Refining a nanobody against a PaaI family thioesterase

The target is a PaaI family thioesterase from Rhodococcus opacus, and its sequence here may be a single domain of the protein. The site is a stretch of beta strands and an adjoining loop, approached by a nanobody (VHH). All structures and outcomes below are computational predictions, with each design judged at its modelled interface and nothing measured.

Target sequence: MPTADVVTPPLGMDQHDAYRPDWLREVIGIRNVRTETDKITLTIRPERGICNHLGIVHGGLHITLIDHVMCGVLSSTRPDRYELLDLSLVYHRPASLLTEPDLVLHAVIDRQGRRITTVTASIASRSGRILTTAHGTFVPDGNA

Starting nanobody: EVQLVESGGGLVQAGGSLRLSCVASGITDGLNNVAWYRQPPGNERDWVATILYEATFYADSVKGRFTVSRDNAKNTLYLQMNSLEPEDTATYYCWDNDNDIWGQGTLVTVSS

A model of the two together, with the target as the first chain:
Amino acid sequence: MPTADVVTPPLGMDQHDAYRPDWLREVIGIRNVRTETDKITLTIRPERGICNHLGIVHGGLHITLIDHVMCGVLSSTRPDRYELLDLSLVYHRPASLLTEPDLVLHAVIDRQGRRITTVTASIASRSGRILTTAHGTFVPDGNA
Amino acid sequence: EVQLVESGGGLVQAGGSLRLSCVASGITDGLNNVAWYRQPPGNERDWVATILYEATFYADSVKGRFTVSRDNAKNTLYLQMNSLEPEDTATYYCWDNDNDIWGQGTLVTVSS
């Protein structure tokens, strides 16, 4: 087993490089992924660089995390590609990585019609406190 | 309406074990986001352990000693507490996040 000069791929990936990490996926620090037919749960430990000086995750990063997990449930469970049409978020509580360094992202496909697919997602602490909830509307991409 | 009732608390020697139960009534969709908290005497309520969807999480102070589980057929949440320490002395509460409902609590006292 190589030691210092080989990067171990993240969850479920192999050395054939089928998965290309990018800055976002490395910054969010995925620790665990669980996928079911219509849902996905990610446990993440994000880098502190996504926080302000008080250790609070910037509001825009909540949107980024939500988009990531919504796209994740679709890409992991559906054959089509999807494009986000509309996204609505509610911020319930700030995300402090000083007190709760792990976050739980969850997404569920609520409805899948021929033209429209809807996804509900949340960001929670490990204690189960809901920080952000969101609803997204997706359309299939590449059906030309 | 949802109600939560804890039981199983009591006095135990350090190093001992207890199992707490939290019976939920009025639940229609199972126990999906439920947790144990504890309130030490004279202190604020602290998070202990959570079942969140299909995952479990533990506070660092109890990891490896406590195990959270559920039985959806009985609508019951459990907390198995092993290797108890005097610092585990607290009133233990169950919490259902979906309904934002707390139980009344069960007192655990760990003597040295």

Numbering runs sequentially along each chain, without an antibody scheme. Substitutions are always in the nanobody, and target residues are marked as such. Each candidate was built from and compared with the working design, the most favorable one up to that point, which at first was the starting nanobody.

The first candidate combined N33→H in CDR1 with L52→T and Y53→V in CDR2. N33 had hydrogen-bonded to the backbone of target G128, L52 lay against target V104, and Y53 rested on target H106 while bonding to target S122. The modelled interface deteriorated sharply, and the nanobody could not be placed reliably. Shortening both CDR2 side chains may have left the strands poorly covered.

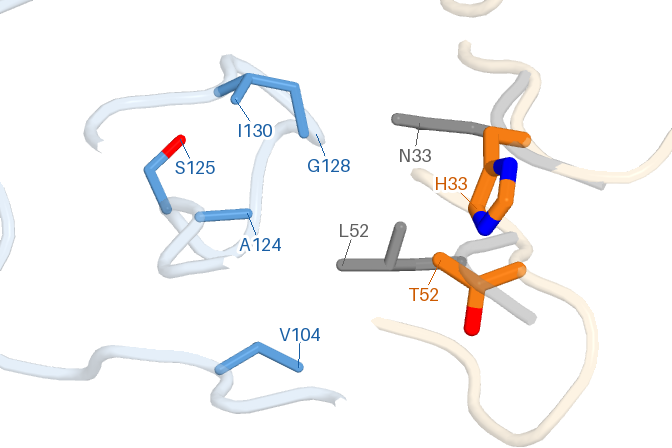
N33→H and L52→T overlaid on the earlier pose near target V104 and G128, with old side chains gray, new ones orange and target residues blue. Dashes in these pictures mark polar contacts in a single prediction; some don't hold up in repeat predictions, and the text doesn't count them.

Next came N33→I, T50→A, L52→N and F57→I. Besides the contacts of N33 and L52, this put in play the hydrogen bonds from T50 to the backbone of target R126 and S127, and the ring of F57, which covered target V104 and R126. A large deterioration followed, with no dependable binding geometry. Isoleucine and alanine side chains cannot hydrogen-bond, one possible cause among several.

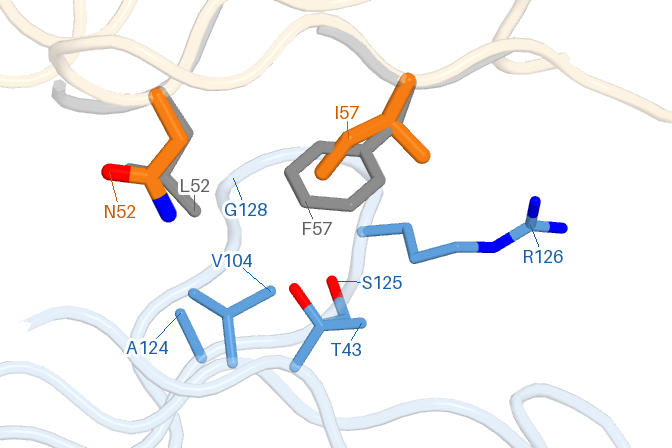
L52→N and F57→I overlaid on the earlier pose near target V104 and R126.

Another candidate carried A35→R, L52→Q, E54→D and Y58→F. A35 only grazed target S127, L52 met target V104, E54 leaned on target R34 near the like-charged target E36, and the backbone of Y58 bonded to target R126. The modelled interface deteriorated greatly and its arrangement became uncertain. A long arginine might not fit where alanine sat, though it was never tried alone.

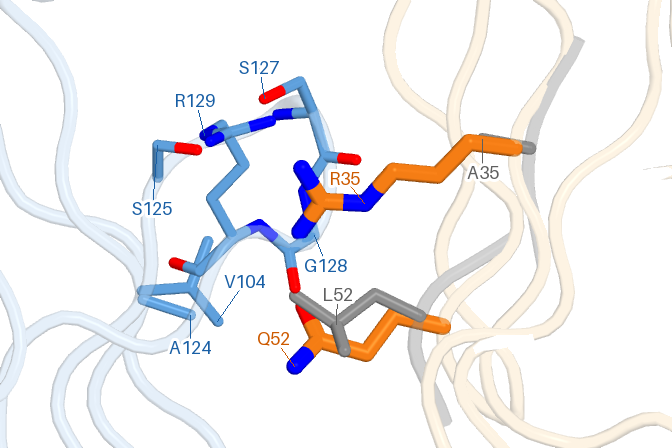
L52→Q and A35→R overlaid on the earlier pose near target V104 and S127.

T50→I, Y53→F, F57→L and W95→I were then tried together. T50 and Y53 supplied hydrogen bonds, F57 covered target V104 and R126, and W95 in CDR3 lay over target G128 and R129. Here the deterioration was severe, leaving no trustworthy pose. Losing hydroxyls and aromatic rings at once plausibly cost both polar anchoring and surface coverage.

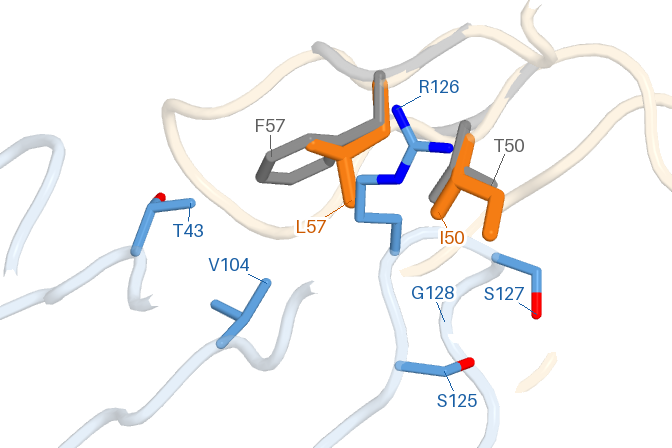
F57→L and T50→I overlaid on the earlier pose near target V104, R126 and S127.

Y53→F by itself kept the ring that met target H106 and removed only the hydroxyl that reached target S122. The modelled interface deteriorated, and the pose was no longer well defined. In this setting, the hydroxyl apparently helped hold the nanobody in position.

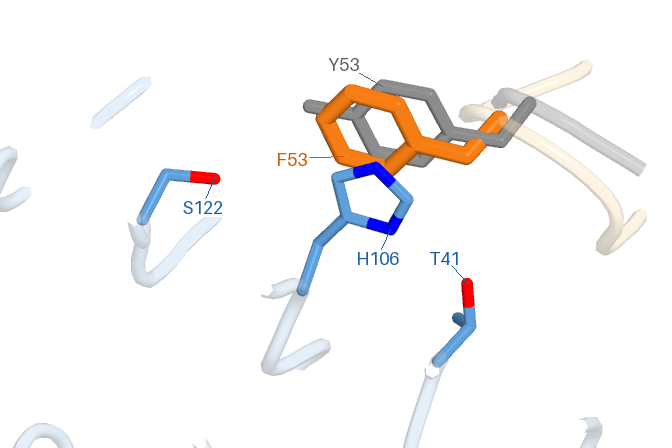
Y53→F beside target T41, H106 and S122.

The following candidate made T50→S, L52→V and Y53→R, at residues touching the target loop, target V104, and target H106 and S122, respectively. Again the modelled interface deteriorated, without a reliable placement. Serine and valine keep their predecessors' character but offer less surface, and flexible arginine may have been a poor stand-in for a ring.

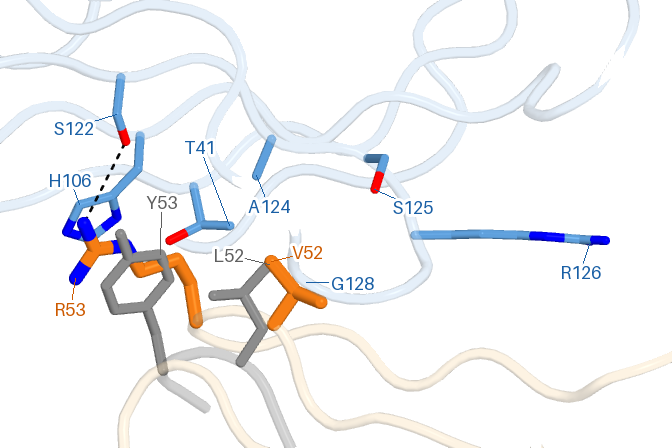
L52→V and Y53→R near target H106, S122 and A124.

N33→D altered only the residue bonded to the backbone of target G128. The result was a steep deterioration and an unresolved pose. Aspartate has nearly the shape of asparagine, but it is charged and cannot donate a side-chain hydrogen bond, so it may have been unsuited to lying against that backbone.

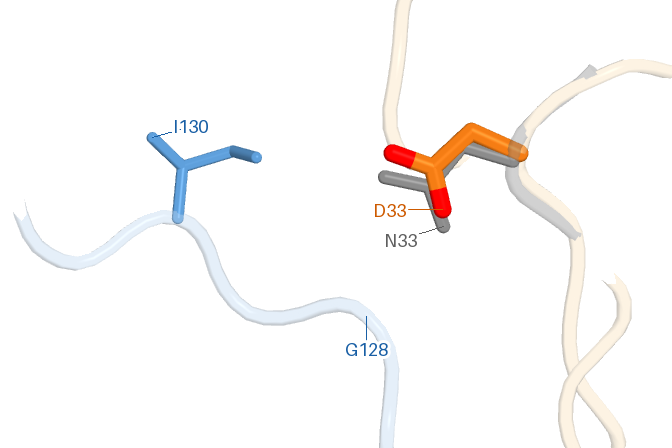
N33→D overlaid on the earlier pose beside target G128 and I130.

E54→W replaced the glutamate that lay against target R34 and close to target E36. The modelled interface deteriorated heavily, and no convincing pose emerged. Removing the acid should relieve repulsion from target E36, but it also forfeits attraction to the arginine and adds considerable bulk, which may have mattered more.

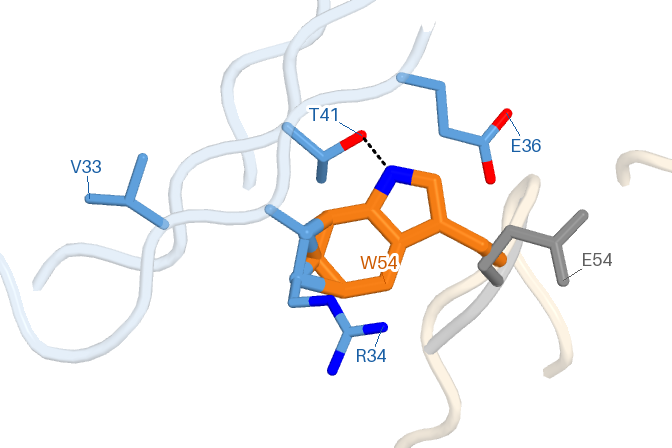
E54→W near target R34, E36 and T41.

T50→L, Y53→D and Y58→Q changed residues that bonded to the target's loop backbone, S122 and R126, respectively. This brought a major deterioration, with the nanobody's position left in doubt. The loss of the threonine hydroxyl or of the ring at 53 could each have contributed.

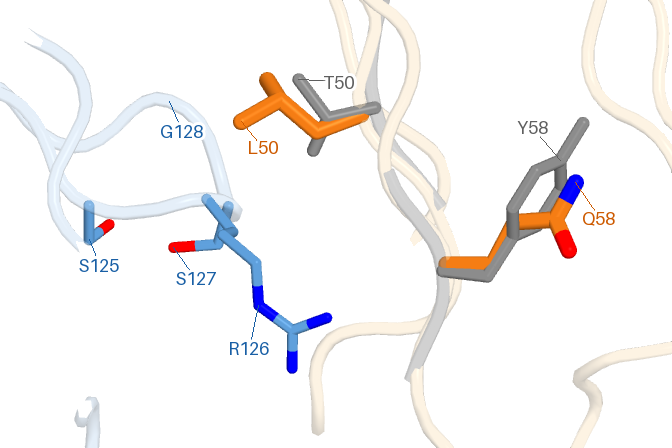
T50→L and Y58→Q overlaid on the earlier pose near target R126 and S127.

Y53→F was then combined with F57→Y and N97→Q. Y53 contacted target H106 and S122, F57 covered target V104 and R126, and N97 in CDR3 just brushed target G128 and I130. The modelled interface improved, and this became the working design.

F53 now nestled among target T41, V104 and H106. Y57 kept the old ring's contacts and added a hydrogen bond to target T43, Q97 reached target I130, and L52 gained contact with target G128. In exchange, N33 lost its bond to target G128 and T50 its bond to target S127, while E54 stopped lying against target R34 but held it through a salt bridge and a backbone hydrogen bond. Since Y53→F alone had been unfavorable, one or both companions probably supported a slightly different seating. A substitution's value can depend on its neighbors.

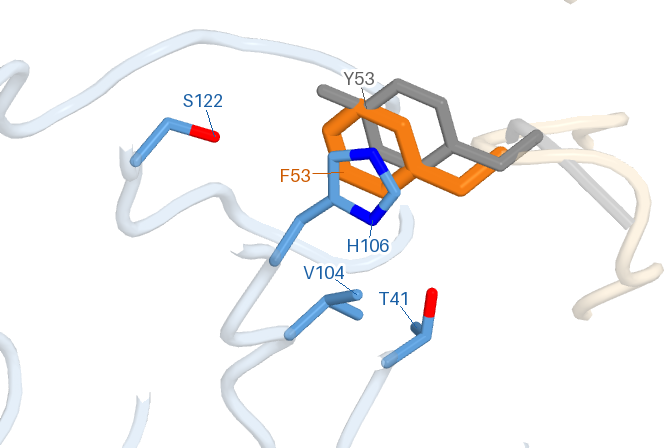
Y53→F among target T41, V104, H106 and S122.

On this background came L52→T, E54→Y and Y57→W. L52 touched target V104 and G128, E54 paired with target R34, and Y57 bonded to target T43. The modelled interface deteriorated drastically, and the pose could not be trusted. Tyrosine cannot preserve a salt bridge, and threonine offers less nonpolar surface than leucine, so there were several possible causes.

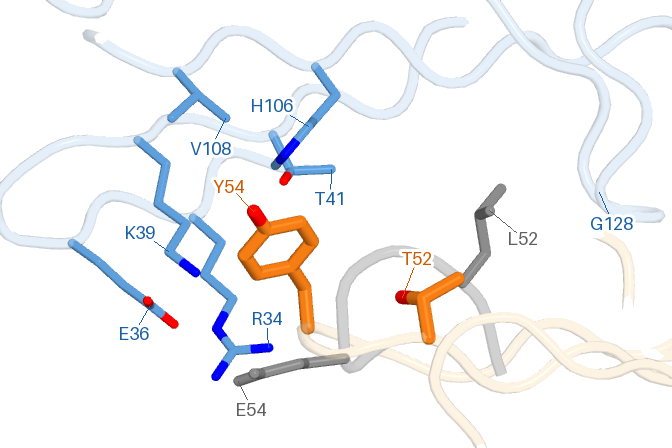
E54→Y and L52→T overlaid on the earlier pose near target R34, E36 and G128.

D98→E lengthened an acidic CDR3 side chain that had no persistent contact with the target. The modelled interface improved, and the substitution was carried forward. E98 made no lasting contact either, so the contacts do not explain the gain.

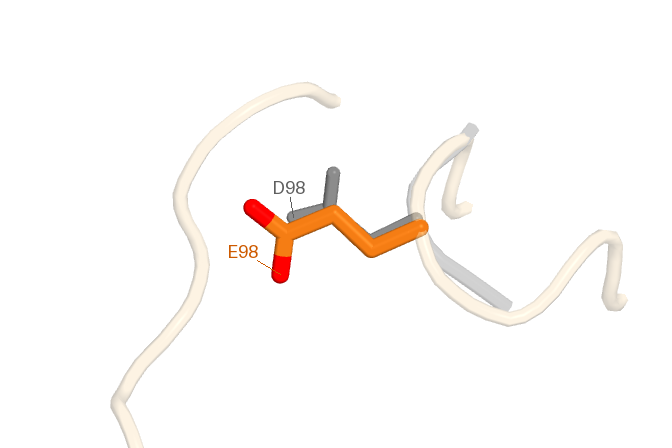
D98→E, with no target residue close enough to be drawn.

The next candidate joined L52→V and N99→E to the reversions F53→Y and Y57→F. L52 and F53 contacted target V104 and its surroundings, Y57 bonded to target T43, and N99 had no regular partner. The modelled interface deteriorated.

Y53 regained its bond to target S122 but left target T41 and V104. F57 lay against target T43 without bonding to it, V52 traded target G128 for target R126, and E99 stayed out of contact. Backbone hydrogen bonds from E54 to target R34 and from Y58 to target R126 also vanished. The recovered bond and some added packing apparently did not offset these losses.

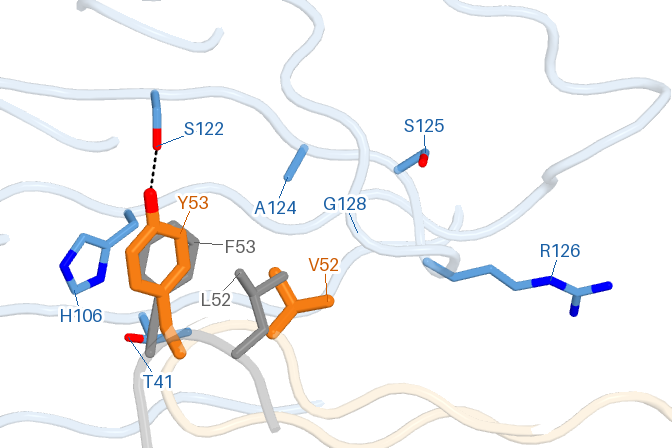
F53→Y and L52→V near target T41, H106, S122 and G128.

T50→F, L52→Q and F53→L followed. T50 was bonded to the target's loop backbone, L52 touched target V104 and G128, and F53 sat among target T41, V104 and H106. The deterioration was large, and no credible pose remained. Phenylalanine at 50 both removes a hydroxyl and could crowd the loop.

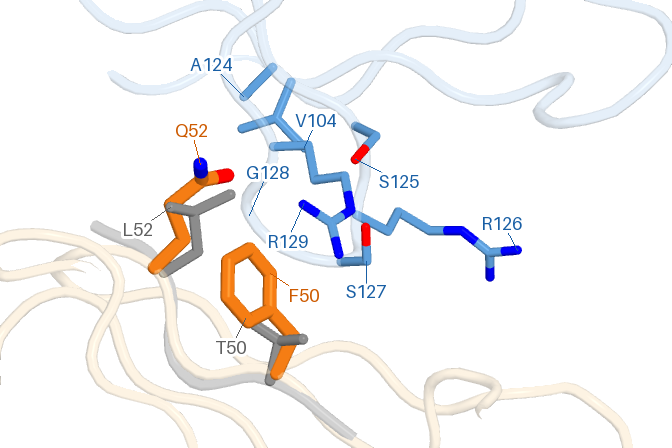
L52→Q and T50→F overlaid on the earlier pose near target V104 and S125 to R129.

D29→S and V34→A in CDR1 were then combined with T56→P and Y58→E in CDR2. Of the old residues, only Y58 consistently touched the target, through its backbone bond to target R126. The modelled interface improved, and all four substitutions entered the working design.

S29, A34 and P56 made no steady contacts, and E58 only skimmed target R126. However, the unchanged framework residue D60 formed a salt bridge with that arginine. Proline may have stiffened CDR2, or the added acid may have suited the positive charge nearby, but no single substitution can be credited.

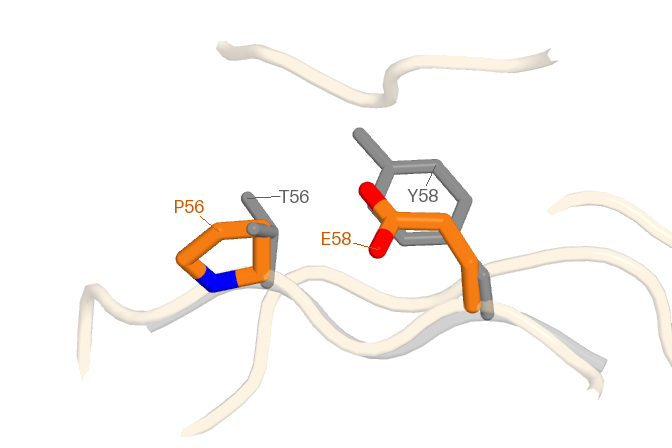
Y58→E and T56→P, with no target residue close enough to be drawn.

L52→Q was next tried alone, placing an amide where leucine met target V104 and G128. The modelled interface deteriorated sharply. Q52 kept both contacts and even bonded to the backbone of target S125 and R126. Yet T50 lost its bond to target R126, E54 its salt bridge with target K39, and Q97 its bond to target G128. The glutamine seems to have competed for the loop backbone and disturbed its neighbors, showing that new hydrogen bonds can cost more than they bring.

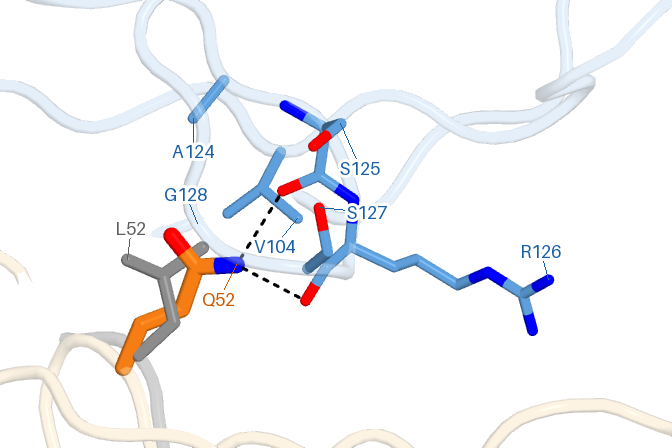
L52→Q near target V104, S125, R126 and G128.

Another candidate carried F53→L, E54→R, A55→F and Y57→H. F53 and Y57 both touched target V104, E54 formed salt bridges with target R34 and K39, and A55 scarcely reached target R34. A large deterioration resulted, with no reliable pose. Putting arginine beside those positive residues was a likely contributor.

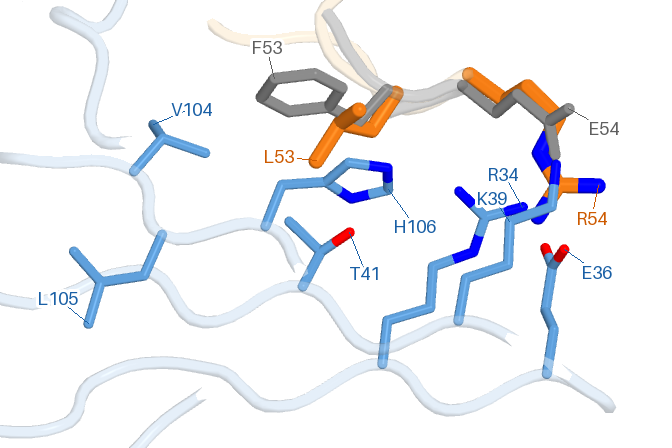
F53→L and E54→R overlaid on the earlier pose near target R34, K39 and H106.

F53→L was also combined with E54→D, E58→Y and W95→H. F53 lay on the target strands, E54 paired with target R34 and K39, E58 skimmed target R126, and W95 covered target G128. The modelled interface deteriorated greatly, and the placement was uncertain. Aspartate may have been too short for the salt bridges, while leucine and histidine probably covered less surface than the rings they replaced.

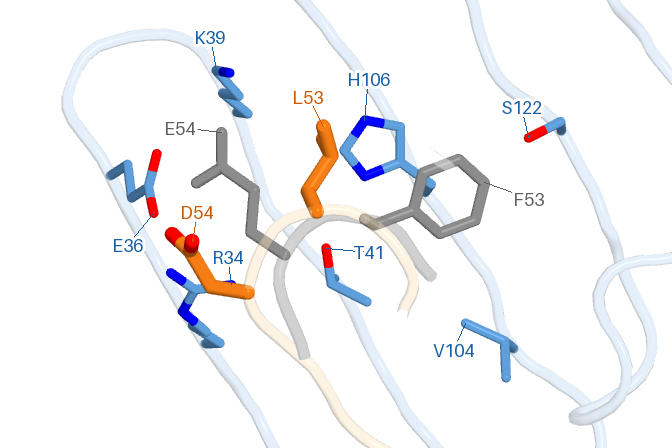
F53→L and E54→D overlaid on the earlier pose near target R34, K39 and V104.

The best design overall carried D29→S, V34→A, Y53→F, T56→P, F57→Y, Y58→E, N97→Q and D98→E. Its modelled interface was greatly improved over the start, although the prediction was only moderately confident.

Final nanobody: EVQLVESGGGLVQAGGSLRLSCVASGITSGLNNAAWYRQPPGNERDWVATILFEAPYEADSVKGRFTVSRDNAKNTLYLQMNSLEPEDTATYYCWDQENDIWGQGTLVTVSS

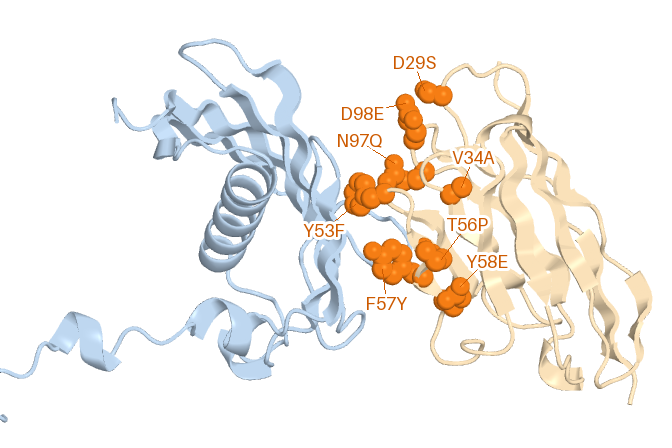
The final complex, with the target pale blue, the nanobody pale orange and side chains that differ from the start as orange spheres.

For this target, the predictions favor a nonpolar center over target V104, made of leucine at nanobody position 52 and aromatic rings at 53 and 57. Phenylalanine at 53 was favored only alongside Y57 and Q97, and the bond from Y57 to target T43 did not persist in the final model. Against the target loop, they favor a small hydroxyl-bearing residue at 50 and an amide at 97 for backbone hydrogen bonds, with W47 and W95 supplying broad surfaces. At the edges they favor acids, with E54 facing target R34 and K39 and D60 facing target R126.

The predictions argue against a polar residue at 52, loss of the rings at 53 and 57, bulk at 50, and an aromatic or positive residue at 54, although much of that evidence came from combined substitutions. They also disfavored aspartate at 33 in the starting design.